Q: Which surface of the target, the sugar-specific transcriptional regulator TrmB from Haloarchaeobius, does this antibody Fv cover? The sequences are:

Target: MSTQRAVLRQTTEPIPAELTSPTAKLIYLYLDTTGQSTVDEMQQSLDIPKLALFSVLGSLTDTGLVECDGDCYAAS

Starting VH and VL: VH: DVQLVESGGGLVQPGGSRKLSCSASGFTISDYLTHWVRQAPEKGLEWVAYISRRRNTTYYADTVKGRFTISRDDPKNTLFLQMTSLRSEDTAMYYCVRIFAVDINQIEMFWGQGTTLTVSS VL: DIVMTQATSSVPVTPGESVSISCRSSKSLSPEDPMISLYWFLQRPGQSPQLLIYRFSNRASGVPDRFSGSGSGTAFTLTISRLEAEDVGVYYCMQRYQRRSTFGAGTKLELK

Co-folded model of the target and the binder:
């Protein structure tokens, strides 16, 4: 975006309004930035226990903010 | 304030085609995961298809794969289901469905009133 | 696909009673697995289905606390305490595994 009015040409989508928890925001941004990731990769990269990841990913998947295919999760 | 209105049903012959529409009001359809679900007396409720918020993923039930296409016109705030090669088994009430979260631990689901498709000679 | 079975098709009920509706899955469903979810819906006569329970036991927005979901493995139960006349209709369970969802055949509650 080297040439223009940055205010009208955001290159980054805003965090969905329904994400109020810092942990949910972090996981969503991680997936949106990295493309797709496994739970093990998220645990290693974010230093979040698997039980917390499972809980948040389950909720994100139910809302349609995240999808899973095989072992991988991605922002959708 | 939130409303989903399905249309485009009616009577169609086997082998025919039909495009269902779902007009959304009171919200921006591209902010949500949206689905088509159908209900038939003999088969009950069946999930049919969904399209992701960014339209980068679509998914279909095996019973309709290759015959049905889900799509969205975001400027018109409208969801579609294009149906081809229709069979008598496709006869059902078709609903569009939006999932919404007030918070990730508090989910709402909103269903339209449905449109009836009848596939019969 | 995972088959969801609601063996009872109809249950006669009286307002004020507690009622339980059963649903069984052909495969074990673990609440800890983020790829899996379990839902309950009510369809009142002449209306579209309404979400009652998501992720096994969480009530959807606006759903009274007399509705509760429970169960594990392959056996799940929706319990309605102090049933009201407005609770009659057809109750469906549904599972989601990754991108696929399947419904039970439904259990109708009707006034005696």

A: It covers a mixed surface. Target helix residues Phe54 to Thr63 offer greasy patches and an acidic spot, Asp62. Beside them runs a strand region with Glu67, Cys68, Asp69 and Tyr73, and Glu13, Tyr28, Asp32 and the chain end at Ser76 form another edge. In the starting model, VL arginines face Asp62 and Glu67, while VH Arg53 and Arg54 work near Tyr28, Glu13 and Asp32. Everything here, poses and outcomes alike, is computed rather than measured, and real binding may differ. Numbers simply count along each chain, so they are not standard antibody numbering.

Q: The first candidate makes one edit in CDR-H3, VH I99V. Ile99 rests against target Thr63. What happens?

A: The edit is predicted to be harmless, with no real change, so the incumbent stays. Val99 only grazes target Asp62 and Thr63. Both side chains are greasy and differ little in size, which probably explains the small effect.

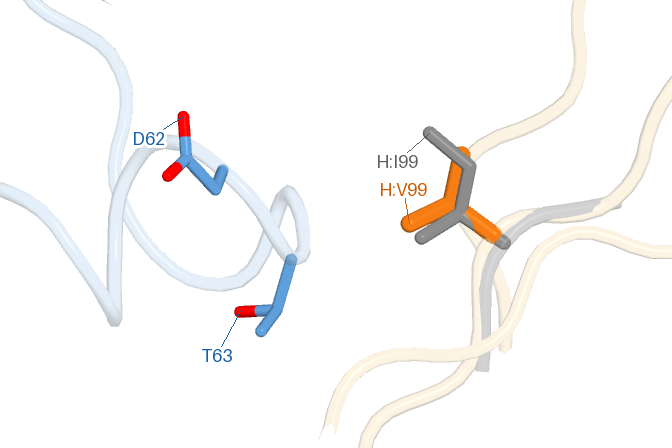
VH I99V, with the old side chain in gray, the new one in orange, and target residues Asp62 and Thr63 in blue. These views use one predicted model apiece and draw its polar contacts as dashes; only those that persist from model to model count as bonds in the text.

Q: What does VL R96N in CDR-L3 do? Arg96 lies against target Thr61 and forms a salt bridge with target Asp62.

A: It is predicted to bind worse, and the incumbent is kept. The model finds no reliable position for Asn96, so neither of the arginine's contacts can be counted on. Asparagine is polar but uncharged, and the likely cost is the lost charge pairing with Asp62.

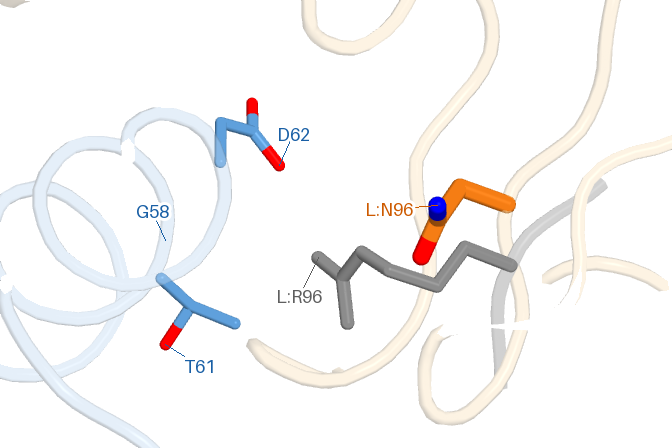
VL R96N beside target residues Gly58, Thr61 and Asp62.

Q: The next candidate combines VH L33Y, VL R96G and VL R99I. In the incumbent, Leu33 sits against target Gly64, Arg96 pairs with Asp62, and Arg99 pairs with Glu67 and lies against Asp69. How does the set fare?

A: It is strongly disfavored by the calculation, so the incumbent stands. None of the three new side chains is placed with confidence. Two of the edits remove positive charge from an acidic part of the target, which may well contribute, but the test cannot divide the blame among the three.

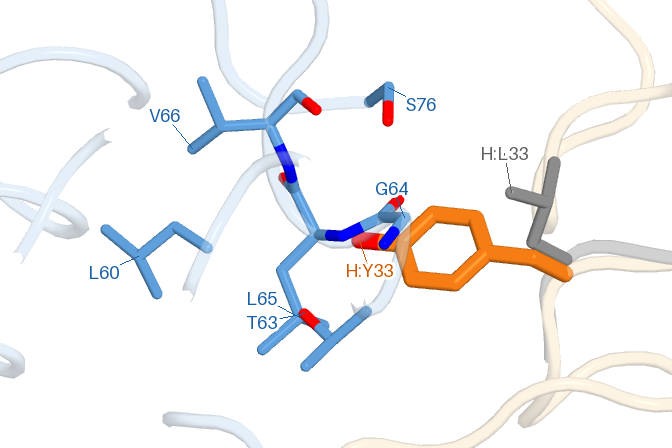
VH L33Y laid onto the earlier design's pose, near target residues Leu60, Thr63, Gly64, Leu65, Val66 and Ser76.

Q: What about VL E32D together with VL P34G, both in CDR-L1? Glu32 makes only slight contact with target Phe54, while Pro34 nestles against Phe54, Leu57 and Tyr73.

A: The pair is predicted to be harmful, and neither edit is carried forward. Asp32 and Gly34 both lack a dependable placement. Glycine has no side chain to cover the greasy patch that proline covers, a plausible reason, though the edits are not separated here.

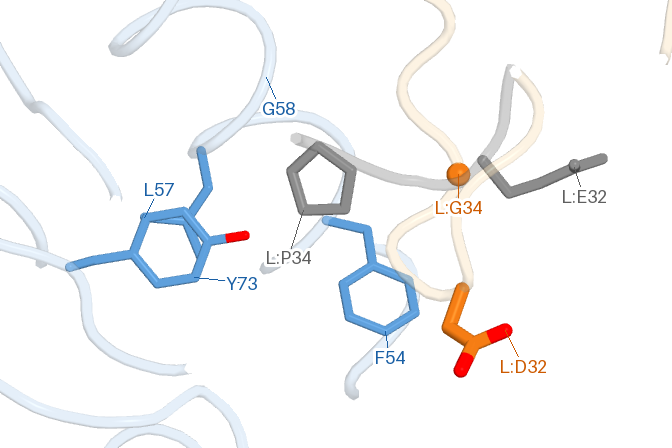
VL P34G and E32D laid onto the earlier design's pose, near target residues Phe54, Leu57, Gly58 and Tyr73.

Q: And VL S37L with VL R96E? Ser37 hydrogen-bonds to target Asp62, the same residue that Arg96 pairs with.

A: This candidate is predicted to bind far worse, so the incumbent remains. Neither new side chain settles into a trustworthy position. Leucine cannot offer a side-chain hydrogen bond, and glutamate would bring negative charge toward the negative Asp62. Either could hurt, and their shares are unknown.

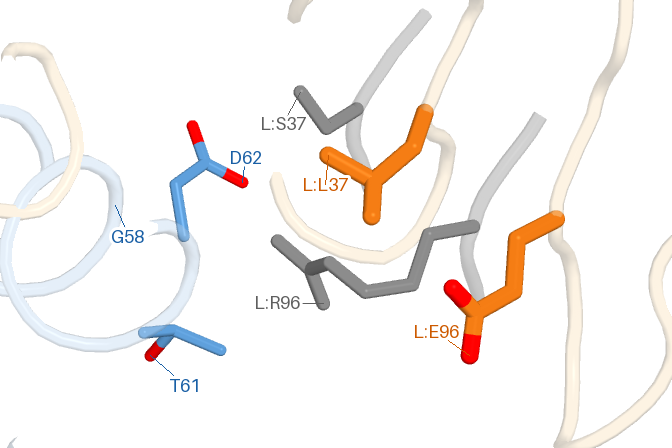
VL R96E and S37L laid onto the earlier design's pose, near target residues Gly58, Thr61 and Asp62.

Q: The next candidate carries VH T57N, VL E32Y and VL M35R. Thr57, in CDR-H2, hydrogen-bonds to and rests against target Glu67; Met35, in CDR-L1, sits against Cys68. What is the result?

A: The set is favored by the calculation, and all three edits pass into a new incumbent. Arg35 still covers Cys68, reaches Tyr73 and adds a salt bridge with target Asp71. Asn57 keeps the hydrogen bond to Glu67, and Tyr32 touches Phe54 as lightly as Glu32 did. Elsewhere, the VL Pro34 backbone and VL Arg96 gain hydrogen bonds to Thr61, while VH Arg54 loses its salt bridge with Glu13. The new charge pairing at Asp71 is a likely contributor, but no edit can be credited alone.

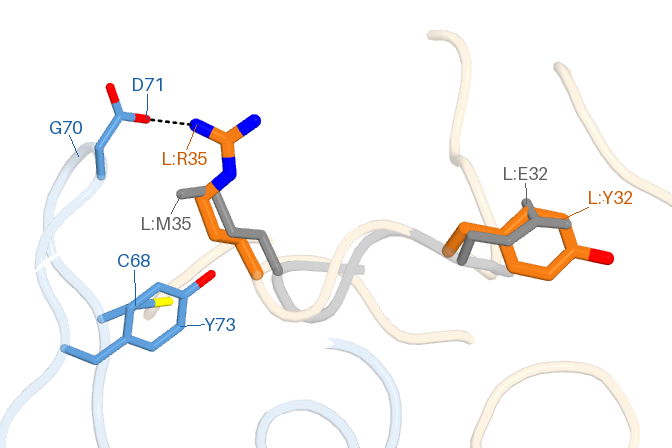
VL M35R and E32Y near target residues Cys68, Gly70, Asp71 and Tyr73.

Q: On this incumbent, what does VL P34T do?

A: It is predicted to be very harmful, and Pro34 stays. Thr34 still lies against target Phe54, Leu57 and Tyr73 and even gains a hydrogen bond to Tyr73, though the backbone hydrogen bond to Thr61 disappears. Nearby contacts shift in both directions. The listed contacts do not account for so large a drop.

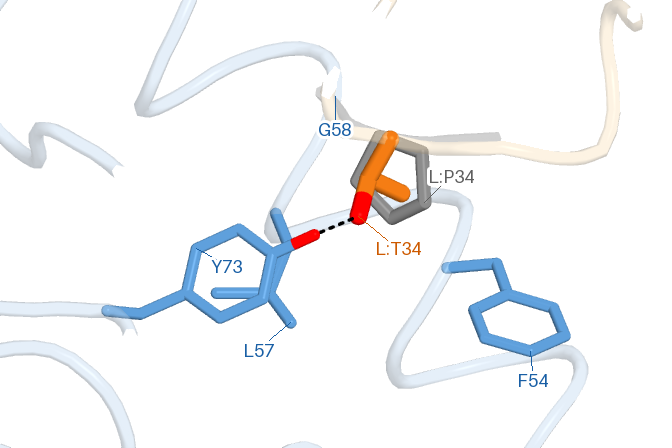
VL P34T near target residues Phe54, Leu57, Gly58 and Tyr73.

Q: What follows from VH R53Y in CDR-H2? Arg53 hydrogen-bonds to target Tyr28 and rests on Leu65.

A: This one is disfavored by the calculation, so the incumbent is unchanged. Tyr53 keeps the contact with Leu65 and adds Ser76, but the hydrogen bond to Tyr28 is gone. Neighboring VH Arg54 also gives up its salt bridge with target Asp32 as it rearranges, while VH Arg55 picks up a hydrogen bond to the backbone of Ala75. The lost polar contacts probably outweigh what the aromatic ring adds.

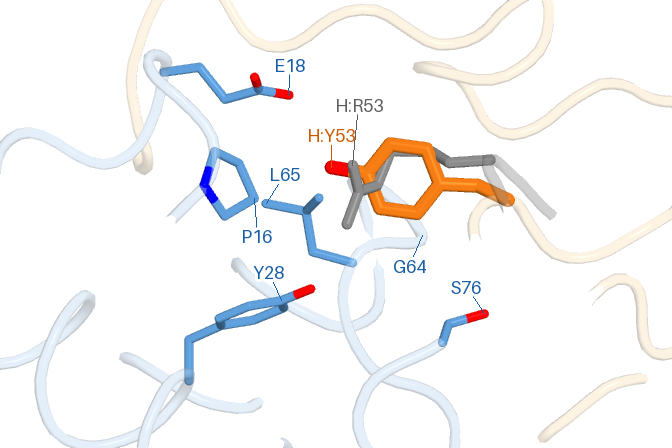
VH R53Y near target residues Pro16, Glu18, Tyr28, Gly64, Leu65 and Ser76.

Q: Next door, what does VH R54G do? Arg54 lies against target Glu13, forms a salt bridge with Asp32, and hydrogen-bonds to the backbone of Ala75 and Ser76.

A: It is predicted to bind worse, and Arg54 is retained. Gly54 makes no lasting contact with the target. VH Arg53 moves against Ser76, but the hydrogen bonds from VL Pro34 and Arg96 to Thr61 vanish as well. The simplest inference is that glycine can replace neither the charge nor the reach of arginine.

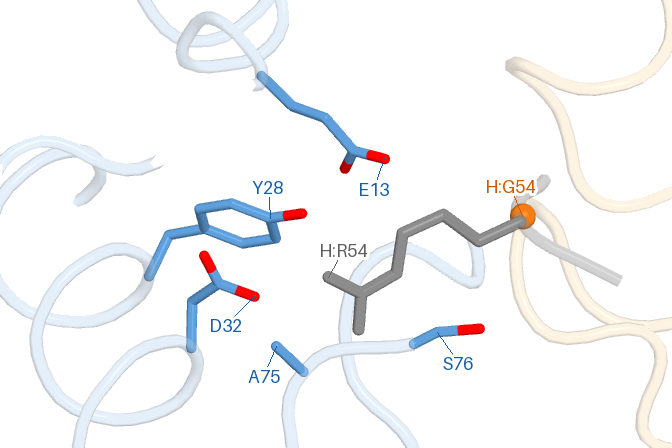
VH R54G near target residues Glu13, Tyr28, Asp32, Ala75 and Ser76.

Q: How does VL P34K compare with the incumbent's proline?

A: Far worse, by prediction, and the proline is kept again. The model cannot place Lys34 reliably, so the coverage of target Phe54, Leu57 and Tyr73 is no longer assured. A charged side chain is probably a poor match for this largely greasy patch.

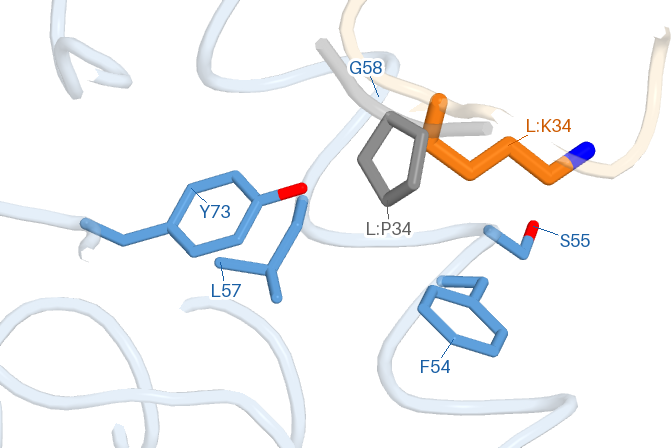
VL P34K near target residues Phe54, Ser55, Leu57, Gly58 and Tyr73.

Q: What does VH I99K do, with Ile99 resting against target Thr63?

A: The edit is predicted to be harmless, but it brings no clear gain, so it is not carried forward. Lys99 gains plenty on paper: a salt bridge with target Asp62, a hydrogen bond to that residue's backbone, and contact with both Asp62 and Thr63. Asp62 already has arginine partners in VL, so another positive charge may add little.

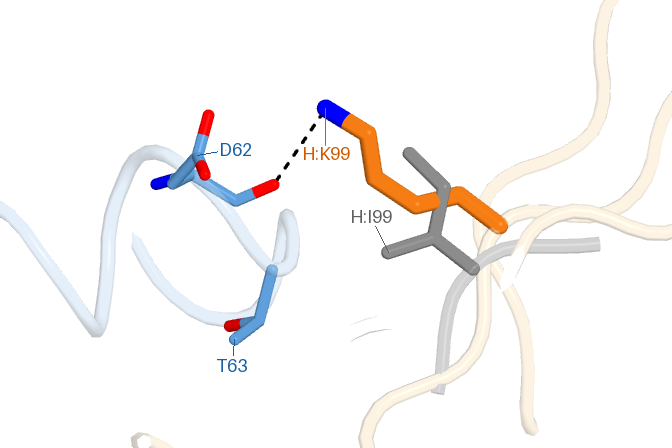
VH I99K near target residues Asp62 and Thr63.

Q: The next candidate pairs VH S52A with VL R99Q. Ser52 makes slight contact with target Ser76, and Arg99 now forms a salt bridge with Asp69. What is the outcome?

A: The pair is predicted to bind better, and both edits enter a new incumbent. Gln99 trades the Asp69 salt bridge for contact with Glu67 and a hydrogen bond to the backbone of Cys68. Ala52 touches Glu67 and Ser76 only lightly. VL Tyr32 now sits against Leu51, yet several hydrogen bonds elsewhere are lost, including those from VL Pro34 and Arg96 to Thr61. The contacts give no clear reason for the gain, and the two edits are not separated.

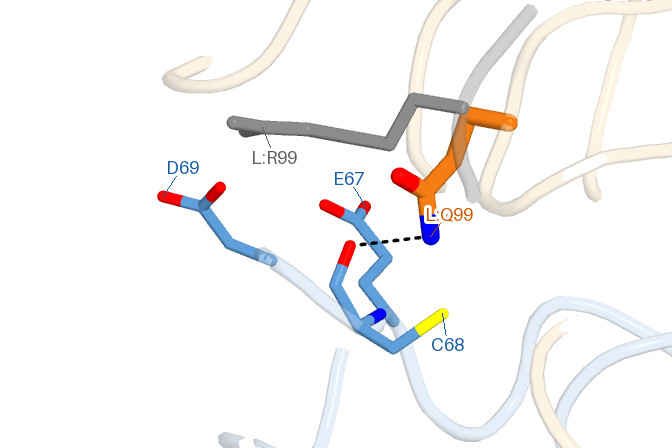
VL R99Q near target residues Glu67, Cys68 and Asp69.

Q: Tyr32 in VL now lies against target Leu51. What does VL Y32N do?

A: It makes little difference in the prediction, and the incumbent keeps Tyr32. Asn32 loses Leu51 and only skims Phe54. VH Arg53 and Arg54 gain polar contacts with Ser76 and Glu13, whereas VL Arg55 loses its salt bridge with Asp62. Position 32 probably matters little because it sits at the margin of the contact.

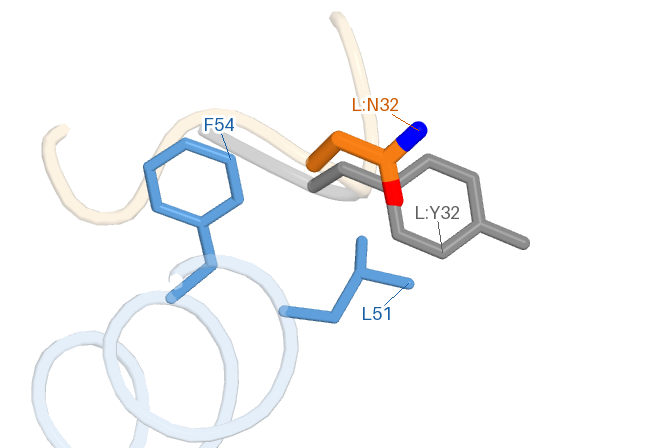
VL Y32N near target residues Leu51 and Phe54.

Q: What about VH R53T, where Arg53 rests against target Leu65?

A: That edit is predicted to be harmful, so Arg53 remains. Thr53 has only light contact with Gly64 and Ser76. Some contacts appear elsewhere, such as a salt bridge from VH Arg54 to Glu13, while others go, including VH Leu33 against Thr63. Threonine is probably too short to replace arginine's contact with Leu65.

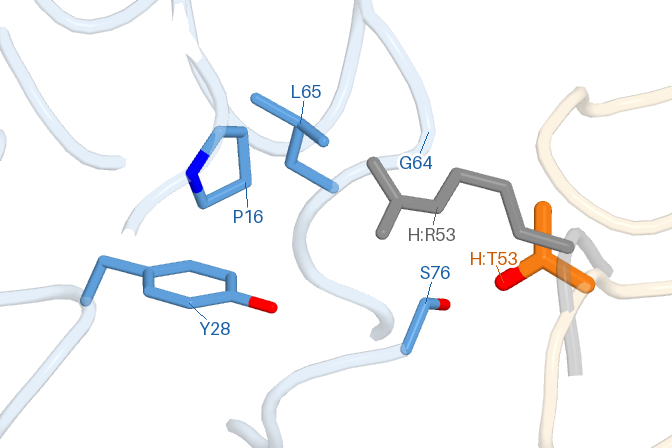
VH R53T near target residues Pro16, Tyr28, Gly64, Leu65 and Ser76.

Q: And VH N57D? Asn57 hydrogen-bonds to target Glu67 and lies against it.

A: The calculation disfavors it, and Asn57 is kept. Asp57 places a negative charge close to the negative Glu67, so repulsion is the likely cause. VH Tyr50 gains a hydrogen bond to Glu67, but this does not rescue the candidate.

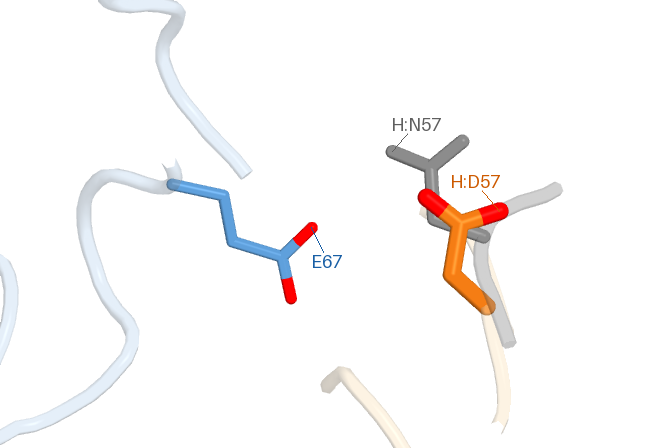
VH N57D near target residue Glu67.

Q: On the current incumbent, what does VH I99V do? Ile99 now only skims target Asp62 and Thr63.

A: Here it is predicted to bind better, and Val99 is carried into a new incumbent. The valine rests more firmly against Thr63. The same edit made no real difference on the starting design, so its value seems to depend on the surrounding edits. The slimmer side chain may simply suit this version of the interface.

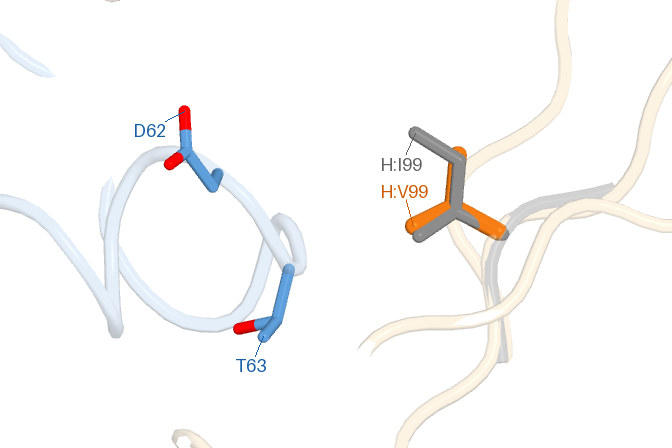
VH I99V near target residues Asp62 and Thr63.

Q: Which design is the overall best, and what does it carry?

A: It is this last incumbent, with S52A, T57N and I99V in VH and E32Y, M35R and R99Q in VL. It is predicted to bind far better than the starting design.

Best VH and VL: VH: DVQLVESGGGLVQPGGSRKLSCSASGFTISDYLTHWVRQAPEKGLEWVAYIARRRNNTYYADTVKGRFTISRDDPKNTLFLQMTSLRSEDTAMYYCVRVFAVDINQIEMFWGQGTTLTVSS VL: DIVMTQATSSVPVTPGESVSISCRSSKSLSPYDPRISLYWFLQRPGQSPQLLIYRFSNRASGVPDRFSGSGSGTAFTLTISRLEAEDVGVYYCMQRYQQRSTFGAGTKLELK

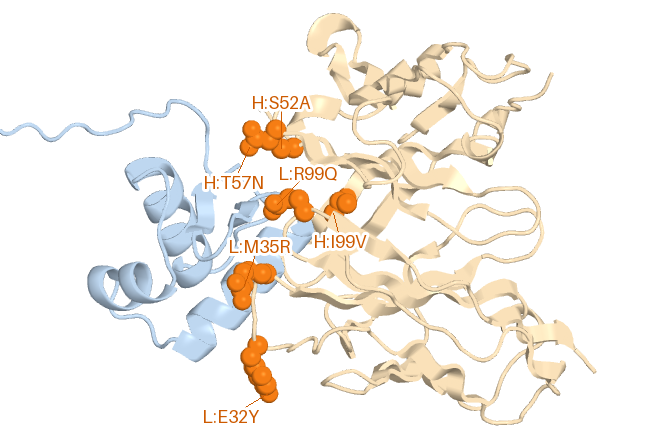
The whole complex, with the target in pale blue, the binder in pale orange, and the side chains that differ from the start as orange spheres.

Q: What, then, does this target want from a binder?

A: The predictions favor positive charge where the target is acidic. VL Arg96 facing Asp62 is the clearest case: its loss is disfavored alone and in every combination tried. VH Arg54, near Glu13 and Asp32, also looks important, though only glycine is tested there. VH position 53 favors arginine over both tyrosine and threonine, for its contacts around Tyr28, Leu65 and Ser76. VL Arg35, near Asp71, is promising but arrives with other edits.

The greasy patch of Phe54, Leu57 and Tyr73 favors VL Pro34. Threonine and lysine are both strongly disfavored, and glycine fares badly alongside another edit. Opposite Glu67, VH position 57 suits a neutral side chain that can hydrogen-bond; asparagine serves, and whether it beats threonine is not isolated. At VH position 99, a compact greasy residue is enough, and valine helps only in the later setting. VL position 32 is tolerant, and VL Gln99 is favored only as part of a pair.

Above all, the predictions advise against putting negative charge near Glu67 and, with less certainty, near Asp62. They also show that a new contact, even a salt bridge, does not guarantee a better design.